Recognition of a Sphingomonadales helix-turn-helix protein by an antibody Fv

The starting antibody covered one face of a helix, the loop following it, and charged side chains on a second helix of its target, a helix-turn-helix domain-containing protein from Sphingomonadales.

Target: MPPRSGHPLHEANLPEPISMRINDACRFTGISRSTLYLLIASGDIEIIKLGASTLVVTESLRRFVNEKRRRAS

Starting Fv: VH: EVQLQQSGVELVRAGSSVKMSCKASGYTFTDYLMNWVKQRPGQGLEWIGYNNPRRGFIAYNEKFKGKTTLTVDKSSSTAYMQLRSLTSEDSAVYFCARSLIAERGLAMDYWGQGTTLTVSS VL: DIQMTQIPSSLSASLGDRVSISCRASQDLYSIVNWYQQKPDGTIKLLIYFASKLASGVPSRFSGSGSGTDYSLTISNLEQEDIATYFCQQVHLQPWTFGGGTKLEIK

Backbone model:
């Protein structure tokens, strides 16, 4: 059975980025851009301002998703 | 059933401080934001800020940041708002209101009955 | 701050009428708009969230619409219990702001 992607092992071995841009956070989580901004506004998702750039803290994304999984079960 | 029970009418002198409460029941207190909203007589609604009890995060409308302090007591599921250096401009009804989750637009689905504050000179 | 212009400020209508209330923003809200009803006794409840989604327990004669900077609340088949003041709210950018309100009376 061939692998579905030519890169899954390489992605699995890479260190997880400690932060990411908004669009990458949407891709990473599947959360819409508008909902992500509301989560930032509520303080549930952490950001870092770096000049004009907004970076989303990866750990806050994982914490949020994990908490949603536990509450849904 | 969700309920937000606010503390009673306040009649206070200008220059003093007041602390009012909002006791939540019927839901998990830490799952929702707790907002505060001001309504002066015959006027519209003005957002003051919120506390996110799960995160300990507080946001203020900058207009109120020097006037108000928002706190929560998670063990009693109670939110508090303190207003300082009171003037007649602070006379209003103050509401607490919880926000729904972000997927529901942080909409304020349950409101307390309001606390009427009257500031005398 | 995002300015929310709500019109009309008051209106008078008959039972069974259809009325619409307009809310215009100083910038795009991306449909992050909620509508509230404040009864004469001062109690407030949510009617509409995300511009058009009906809140739990709200009668279907209430509907919301709009996009961009222009949003509206429509109440069809007016009933006596609809006597209230109605407010729009934007949650796009802090500080979150409300429209000035629309006082509805039944003649």
């Amino acid at each position: 059975m061939p692998p579905r992607s030519g890169h899954p092992l390489h992605e699995a071995n890479l260190p997880e980025p400690i932060s990411m841009r908004i669009n990458d956070a949407c891709r990473f989580t599947g959360i819409s851009r508008s909902t992500l901004y509301l989560l930032i506004a509520s303080g549930d998702i952490e950001i870092i301002k770096l000049g004009a750039s907004t970076l989303v803290v990866t750990e806050s994304l994982r914490r949020f998703v994990n908490e949603k999984r536990r509450r849904a079960s | 059933e969700v309920q937000l029970q606010q503390s009673g009418v306040e009649l206070v002198r200008a220059g003093s401080s007041v602390k009012m409460s909002c006791k939540a029941s019927g839901y998990t207190f830490t799952d929702y934001l707790m907002n505060w909203v001001k309504q002066r007589p015959g006027q519209g609604l003005e957002w003051i800020g919120y506390n996110n009890p799960r995160r300990g995060f507080i946001a203020y409308n900058e207009k109120f940041k020097g006037k108000t302090t928002l706190t929560v007591d998670k063990s009693s599921s109670t939110a508090y708002m303190q207003l300082r250096s009171l003037t007649s401009e602070d006379s209003a009804v103050y509401f607490c209101a919880r926000s729904l989750i972000a997927e529901r637009g942080l909409a304020m689905d349950y409101w307390g009955q309001g606390t009427t504050l009257t500031v005398s000179s | 701050d995002i300015q929310m212009t709500q019109i009309p400020s008051s209106l008078s209508a008959s039972l069974g009428d259809r009325v619409s209330i307009s809310c215009r923003a100083s910038q795009d809200l991306y449909s992050i708009v909620n509508w509230y009803q404040q009864k004469p006794d001062g109690t407030i409840k949510l009617l509409i969230y995300f511009a058009s989604k009906l809140a739990s327990g709200v009668p279907s004669r209430f509907s919301g619409s709009g996009s961009g900077t222009d949003y509206s609340l429509t109440i069809s088949n007016l009933e006596q219990e609809d006597i209230a003041t109605y407010f729009c709210q934007q949650v796009h950018l802090q500080p979150w702001t409300f429209g000035g309100g629309t006082k509805l009376e039944i003649k």

All structures and binding outcomes were computed from a model's assessment of the interface, and none was measured. HC and LC mark the antibody's heavy and light chains, each numbered sequentially; unprefixed residues belong to the target.

Initially, hydrophobic residues from both chains surrounded L38, CDR-H2 hydrogen-bonded to the backbone of A41 and S42, and salt bridges reached D44, E67, K68 and R71. Each trial was compared with its parent, the best design so far. Replacements were carried forward only where stated.

1. HC L33→I in CDR-H1 and LC I32→V in CDR-L1 were predicted to be harmless. The new side chains still lay against S42 and L38, respectively, suggesting that both sites accepted a closely related aliphatic shape.

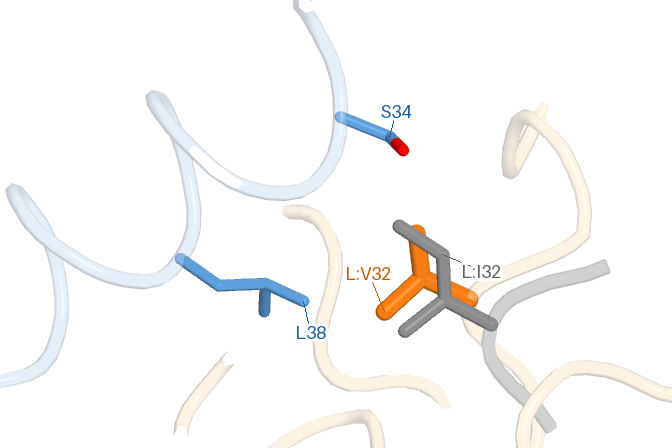
LC I32→V beside S34 and L38, with the old side chain gray, the new one orange and the target blue. Here and below, any dashes link polar atoms that lie close in one sampled model; the discussion ignores those that don't recur across predictions.

2. HC D31→Y in CDR-H1 with HC E103→M in CDR-H3 scored far below the parent. The two carboxylates had paired with R71 and K68, respectively, which neutral side chains could not do. The variant had no reliable placement, so lost charge pairing was only a possible cause.

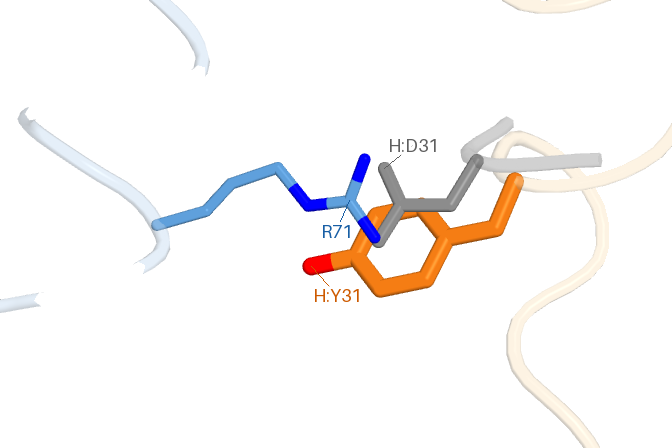
HC D31→Y near R71.

3. With LC Y30→L in CDR-L1 and LC H92→L and LC W96→F in CDR-L3, the modelled interaction got stronger. None of the old residues had touched the target consistently. Now both leucines met Y37 and the phenylalanine met A41, while HC Y50 gained a hydrogen bond to the G43 backbone. Wider nonpolar coverage of the helix probably helped, and all three replacements were kept.

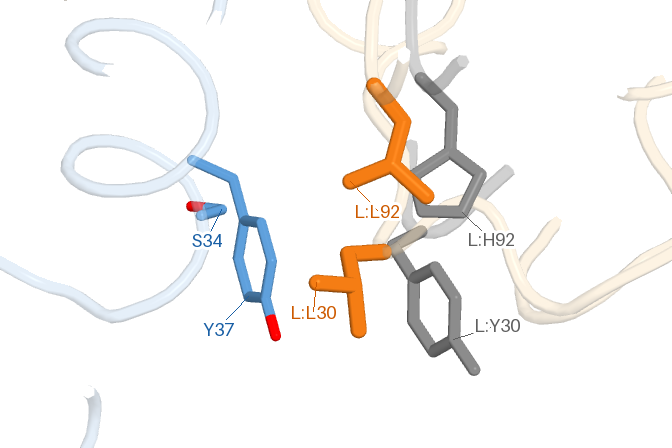
LC Y30→L and LC H92→L with S34 and Y37.

4. HC D31→G, HC L33→F and LC I32→T together were predicted to be very harmful. Glycine gave up the R71 salt bridge, and threonine kept L38 but lost S34. Phenylalanine still touched S42, but HC N52 lost its hydrogen bond to that residue's backbone, perhaps through crowding.

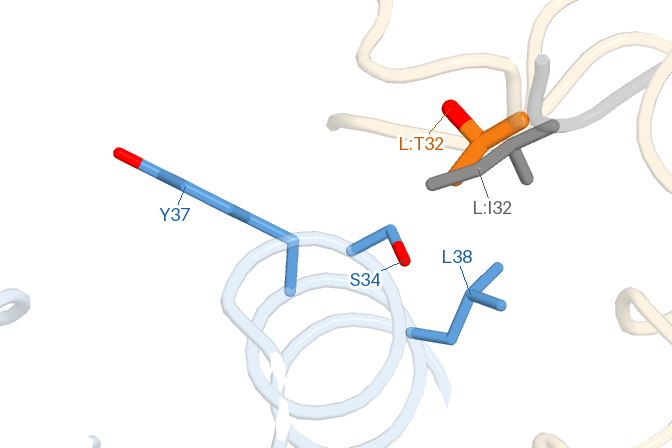
LC I32→T among S34, Y37 and L38.

5. HC G56→D in CDR-H2 with HC A102→V in CDR-H3 scored above the parent, and both were retained. Valine kept alanine's contacts with L38 and L39 and also reached T35, plausibly filling space along the helix. The aspartate found no lasting partner, although an indirect contribution could not be excluded.

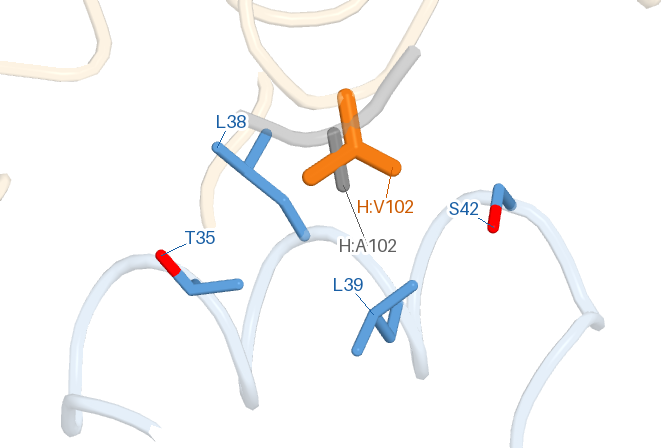
HC A102→V with T35, L38, L39 and S42.

6. After HC F57→Y in CDR-H2, LC I32→P, and LC F50→W in CDR-L2, the modelled interaction got weaker. The aromatic replacements preserved contact with G43 and L38, respectively. Proline touched L38 but no longer S34, and its constrained backbone may have suited the loop poorly.

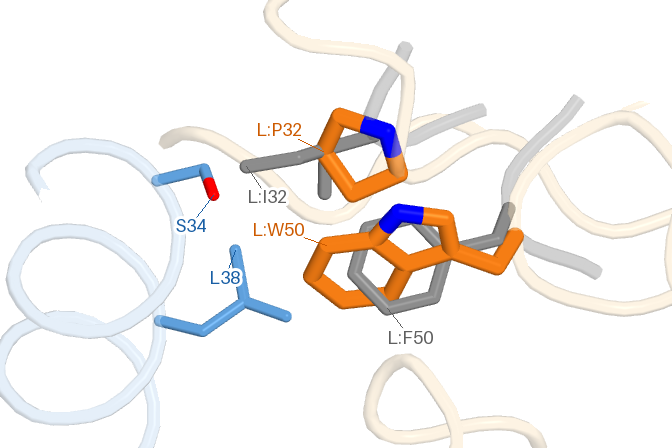
LC I32→P and LC F50→W beside S34 and L38.

7. LC I32→A with LC F50→Y scored far below the parent. Both original residues had rested against L38, whereas alanine made no consistent contact and tyrosine merely grazed S34. Uncovering the hydrophobic L38 side chain was the likely cost.

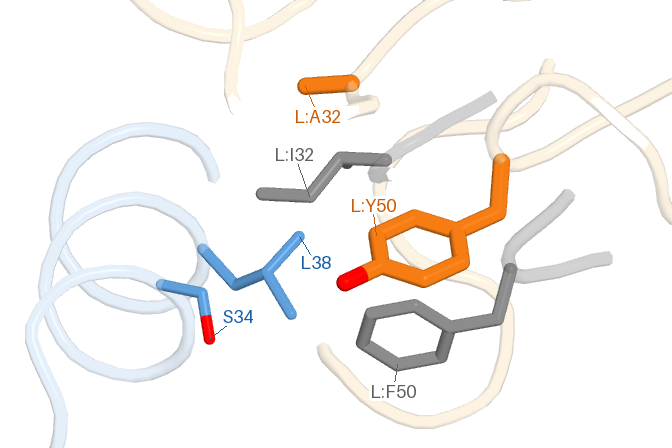
LC I32→A and LC F50→Y beside S34 and L38.

8. The CDR-L3 replacements LC V91→T, LC L92→S and LC F96→Y were predicted to be strongly harmful. In the parent, valine had brushed L38 and A41, leucine had covered Y37, and phenylalanine had met A41. Three new hydroxyls probably matched this largely nonpolar patch badly, though no dependable complex emerged to show it.

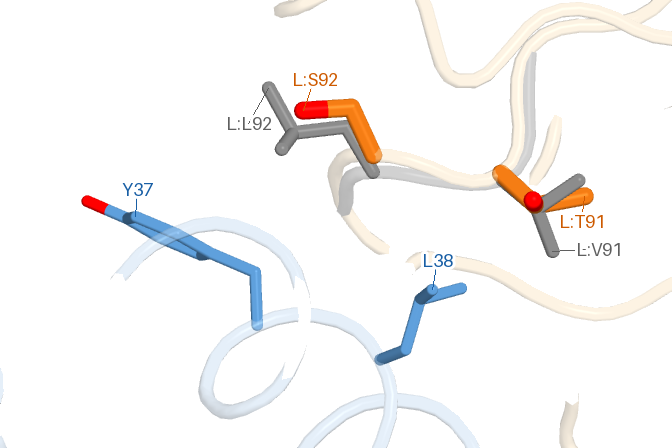
LC V91→T and LC L92→S, overlaid on the parent's pose, with Y37 and L38.

9. Combining HC Y50→N and HC N52→I in CDR-H2 with LC I32→F made the modelled interaction much weaker. HC Y50 had hydrogen-bonded to the backbone of A41, S42 and G43, and HC N52 to that of S42. The variant's position was uncertain, but asparagine lacks tyrosine's reach, and an isoleucine side chain cannot hydrogen-bond. Phenylalanine also added bulk at a site facing L38.

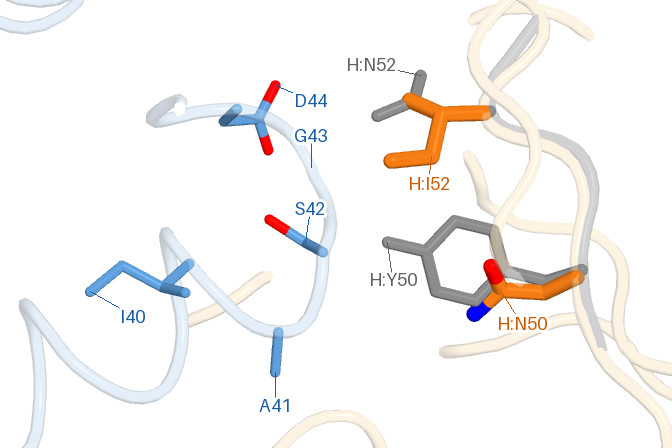
HC Y50→N and HC N52→I, overlaid on the parent's pose, with I40 through D44.

10. HC R55→L in CDR-H2 with LC I32→V scored about level with the parent. Leucine stayed against D44 but surrendered arginine's salt bridges to D44 and E67. Relief of repulsion from R63, and a new bridge between HC R54 and D44, may have compensated. Valine preserved the contacts with S34 and L38.

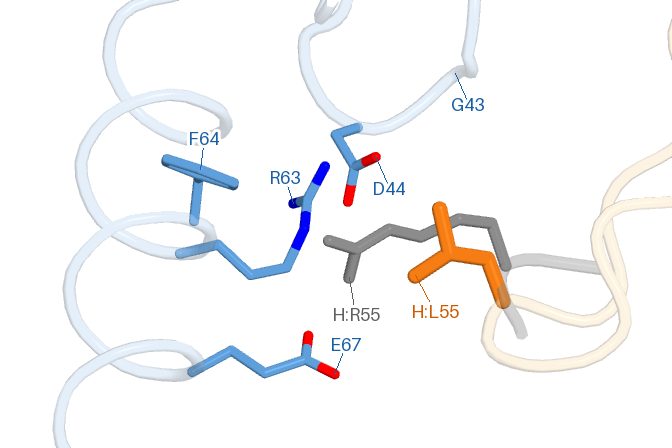
HC R55→L near D44, R63 and E67.

11. HC L33→W, HC Y50→H and HC N52→T were jointly predicted to be very harmful. All three original residues had converged on S42, at the helix end. No trustworthy arrangement was found; a bulky indole beside two shortened hydrogen-bonding side chains may have spoiled the fit.

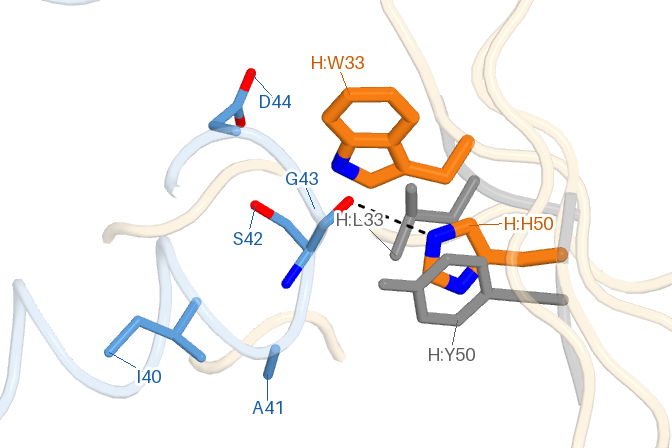
HC Y50→H and HC L33→W with I40 through D44.

12. HC L33→F with LC I32→M scored far below the parent. Leucine had adjoined S42, and isoleucine had spanned S34 and L38. The new contacts could not be established, but both replacements were nonpolar, suggesting that shape mattered as well as hydrophobicity.

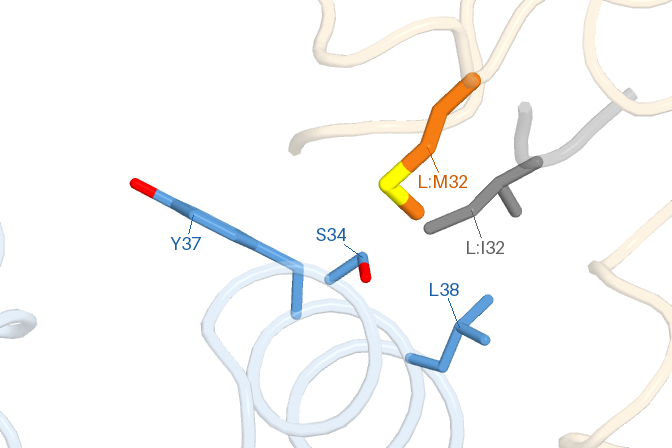
LC I32→M among S34, Y37 and L38.

13. With HC Y50→F, LC L30→F and LC V91→A, the modelled interaction got weaker. HC F50 still lay against A41 and S42 but, lacking the hydroxyl, lost the backbone hydrogen bonds, a plausible source of the decline. LC F30 kept Y37 but lost S34, and LC A91 remained as marginal a contact as valine had been. HC V102 also parted from L38.

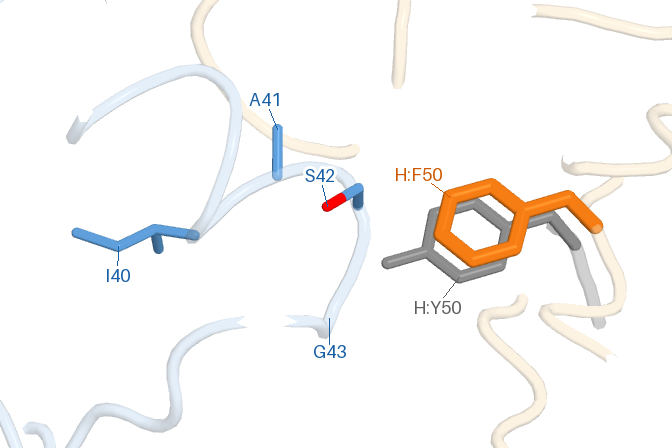
HC Y50→F with I40 through G43.

14. HC Y50→N with HC L106→S in CDR-H3 was predicted to be strongly harmful. Tyrosine had bonded to the backbone at the helix end, and leucine had covered L38, A41 and S42. Short polar residues presumably served neither role, although the variant could not be placed with confidence.

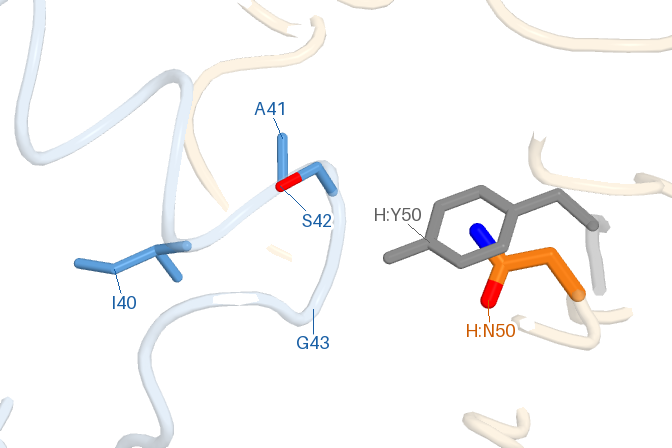
HC Y50→N with I40 through G43.

15. HC A107→G in CDR-H3 with LC Q94→H in CDR-L3 scored above the parent, and both were carried forward. Histidine retained glutamine's hydrogen bond to the A41 backbone and added packing against that residue, which may explain the gain. Neither alanine nor glycine engaged the target steadily, so any effect of that replacement was probably indirect.

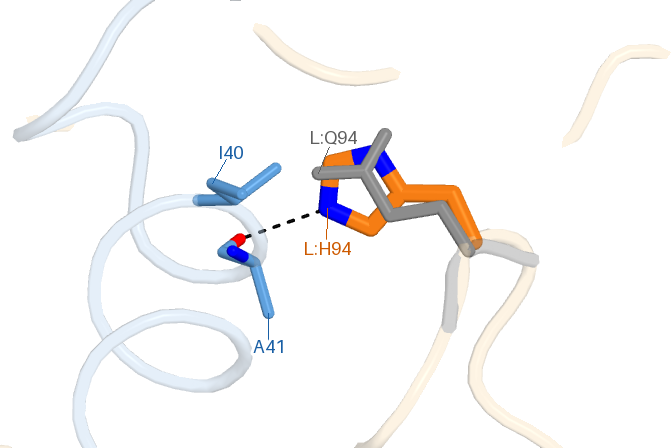
LC Q94→H beside I40 and A41.

16. HC L33→H and LC I32→S made the modelled interaction much weaker. Aliphatic side chains facing S42, and S34 with L38, gave way to polar ones, which are costlier to bury. That explanation remained tentative without a reliable model of the complex.

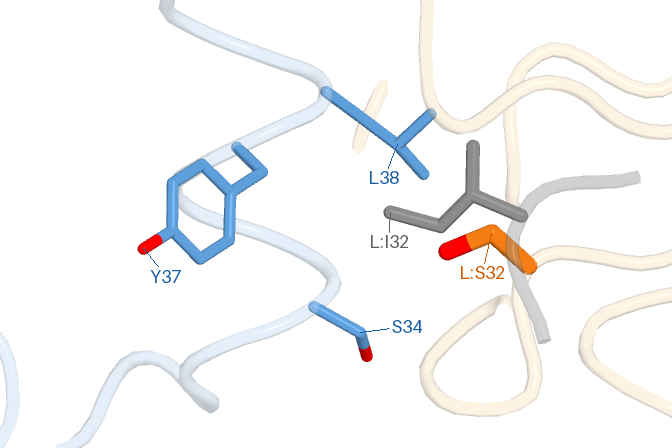
LC I32→S among S34, Y37 and L38.

17. HC L33→F with HC V102→I scored far below the parent. Phenylalanine still met S42, and isoleucine still met L38 and L39, so their own contacts explained little. As in trial 4, however, HC N52 lost its bond to the S42 backbone, suggesting that the phenylalanine shared by both variants disturbed it.

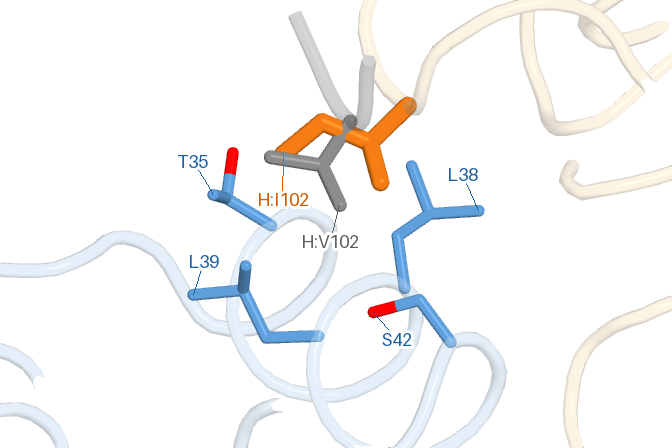
HC V102→I with T35, L38, L39 and S42.

18. HC Y50→R with LC I32→V was predicted to be harmful. Arginine kept the A41 backbone bond but lost those to S42 and G43, along with the ring's packing. Valine preserved its contacts and had been tolerated in trials 1 and 10, making arginine the likelier cause.

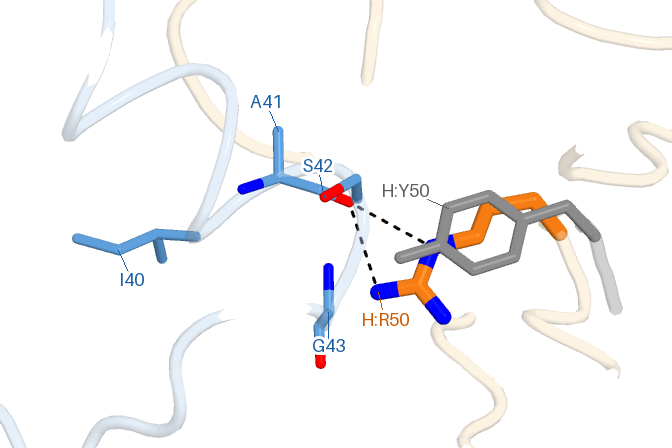
HC Y50→R with I40 through G43.

The best design combined the replacements of trials 3, 5 and 15: HC G56→D, HC A102→V, HC A107→G, LC Y30→L, LC H92→L, LC Q94→H and LC W96→F. It scored far above the start, and its interface was predicted with moderate confidence.

Final Fv: VH: EVQLQQSGVELVRAGSSVKMSCKASGYTFTDYLMNWVKQRPGQGLEWIGYNNPRRDFIAYNEKFKGKTTLTVDKSSSTAYMQLRSLTSEDSAVYFCARSLIVERGLGMDYWGQGTTLTVSS VL: DIQMTQIPSSLSASLGDRVSISCRASQDLLSIVNWYQQKPDGTIKLLIYFASKLASGVPSRFSGSGSGTDYSLTISNLEQEDIATYFCQQVLLHPFTFGGGTKLEIK

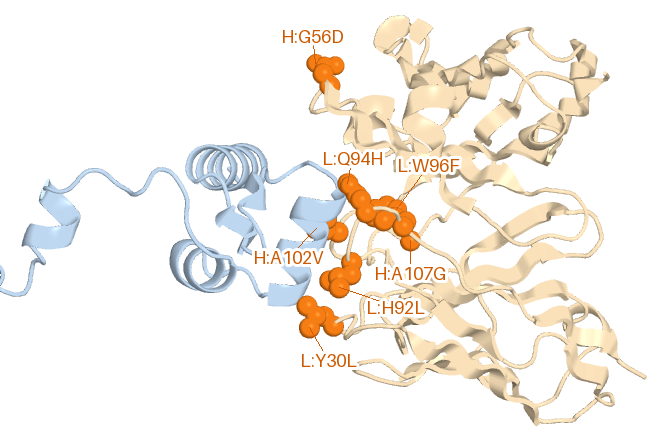
The final complex, with the target pale blue, the Fv pale orange and side chains differing from the start as orange spheres.

For this target, the predictions favored fitted nonpolar coverage of the helix: LC L30 and LC L92 on Y37, LC F96 on A41, and LC I32, LC F50, HC V102 and HC L106 around L38. They also favored hydrogen bonds to the backbone from A41 to G43, supplied by HC Y50, HC N52 and LC H94. Charge pairing was less clear-cut. The HC R55 salt bridges appeared replaceable, whereas removing HC D31 and HC E103 together scored poorly, although neither was among the final design's steady contacts.

The predictions argued against replacing HC Y50, straying from leucine or isoleucine at HC position 33, straying from isoleucine or valine at LC position 32, and exchanging the nonpolar residues around Y37 and L38 for small polar ones. Because every trial combined replacements, these preferences for individual positions remained inferences.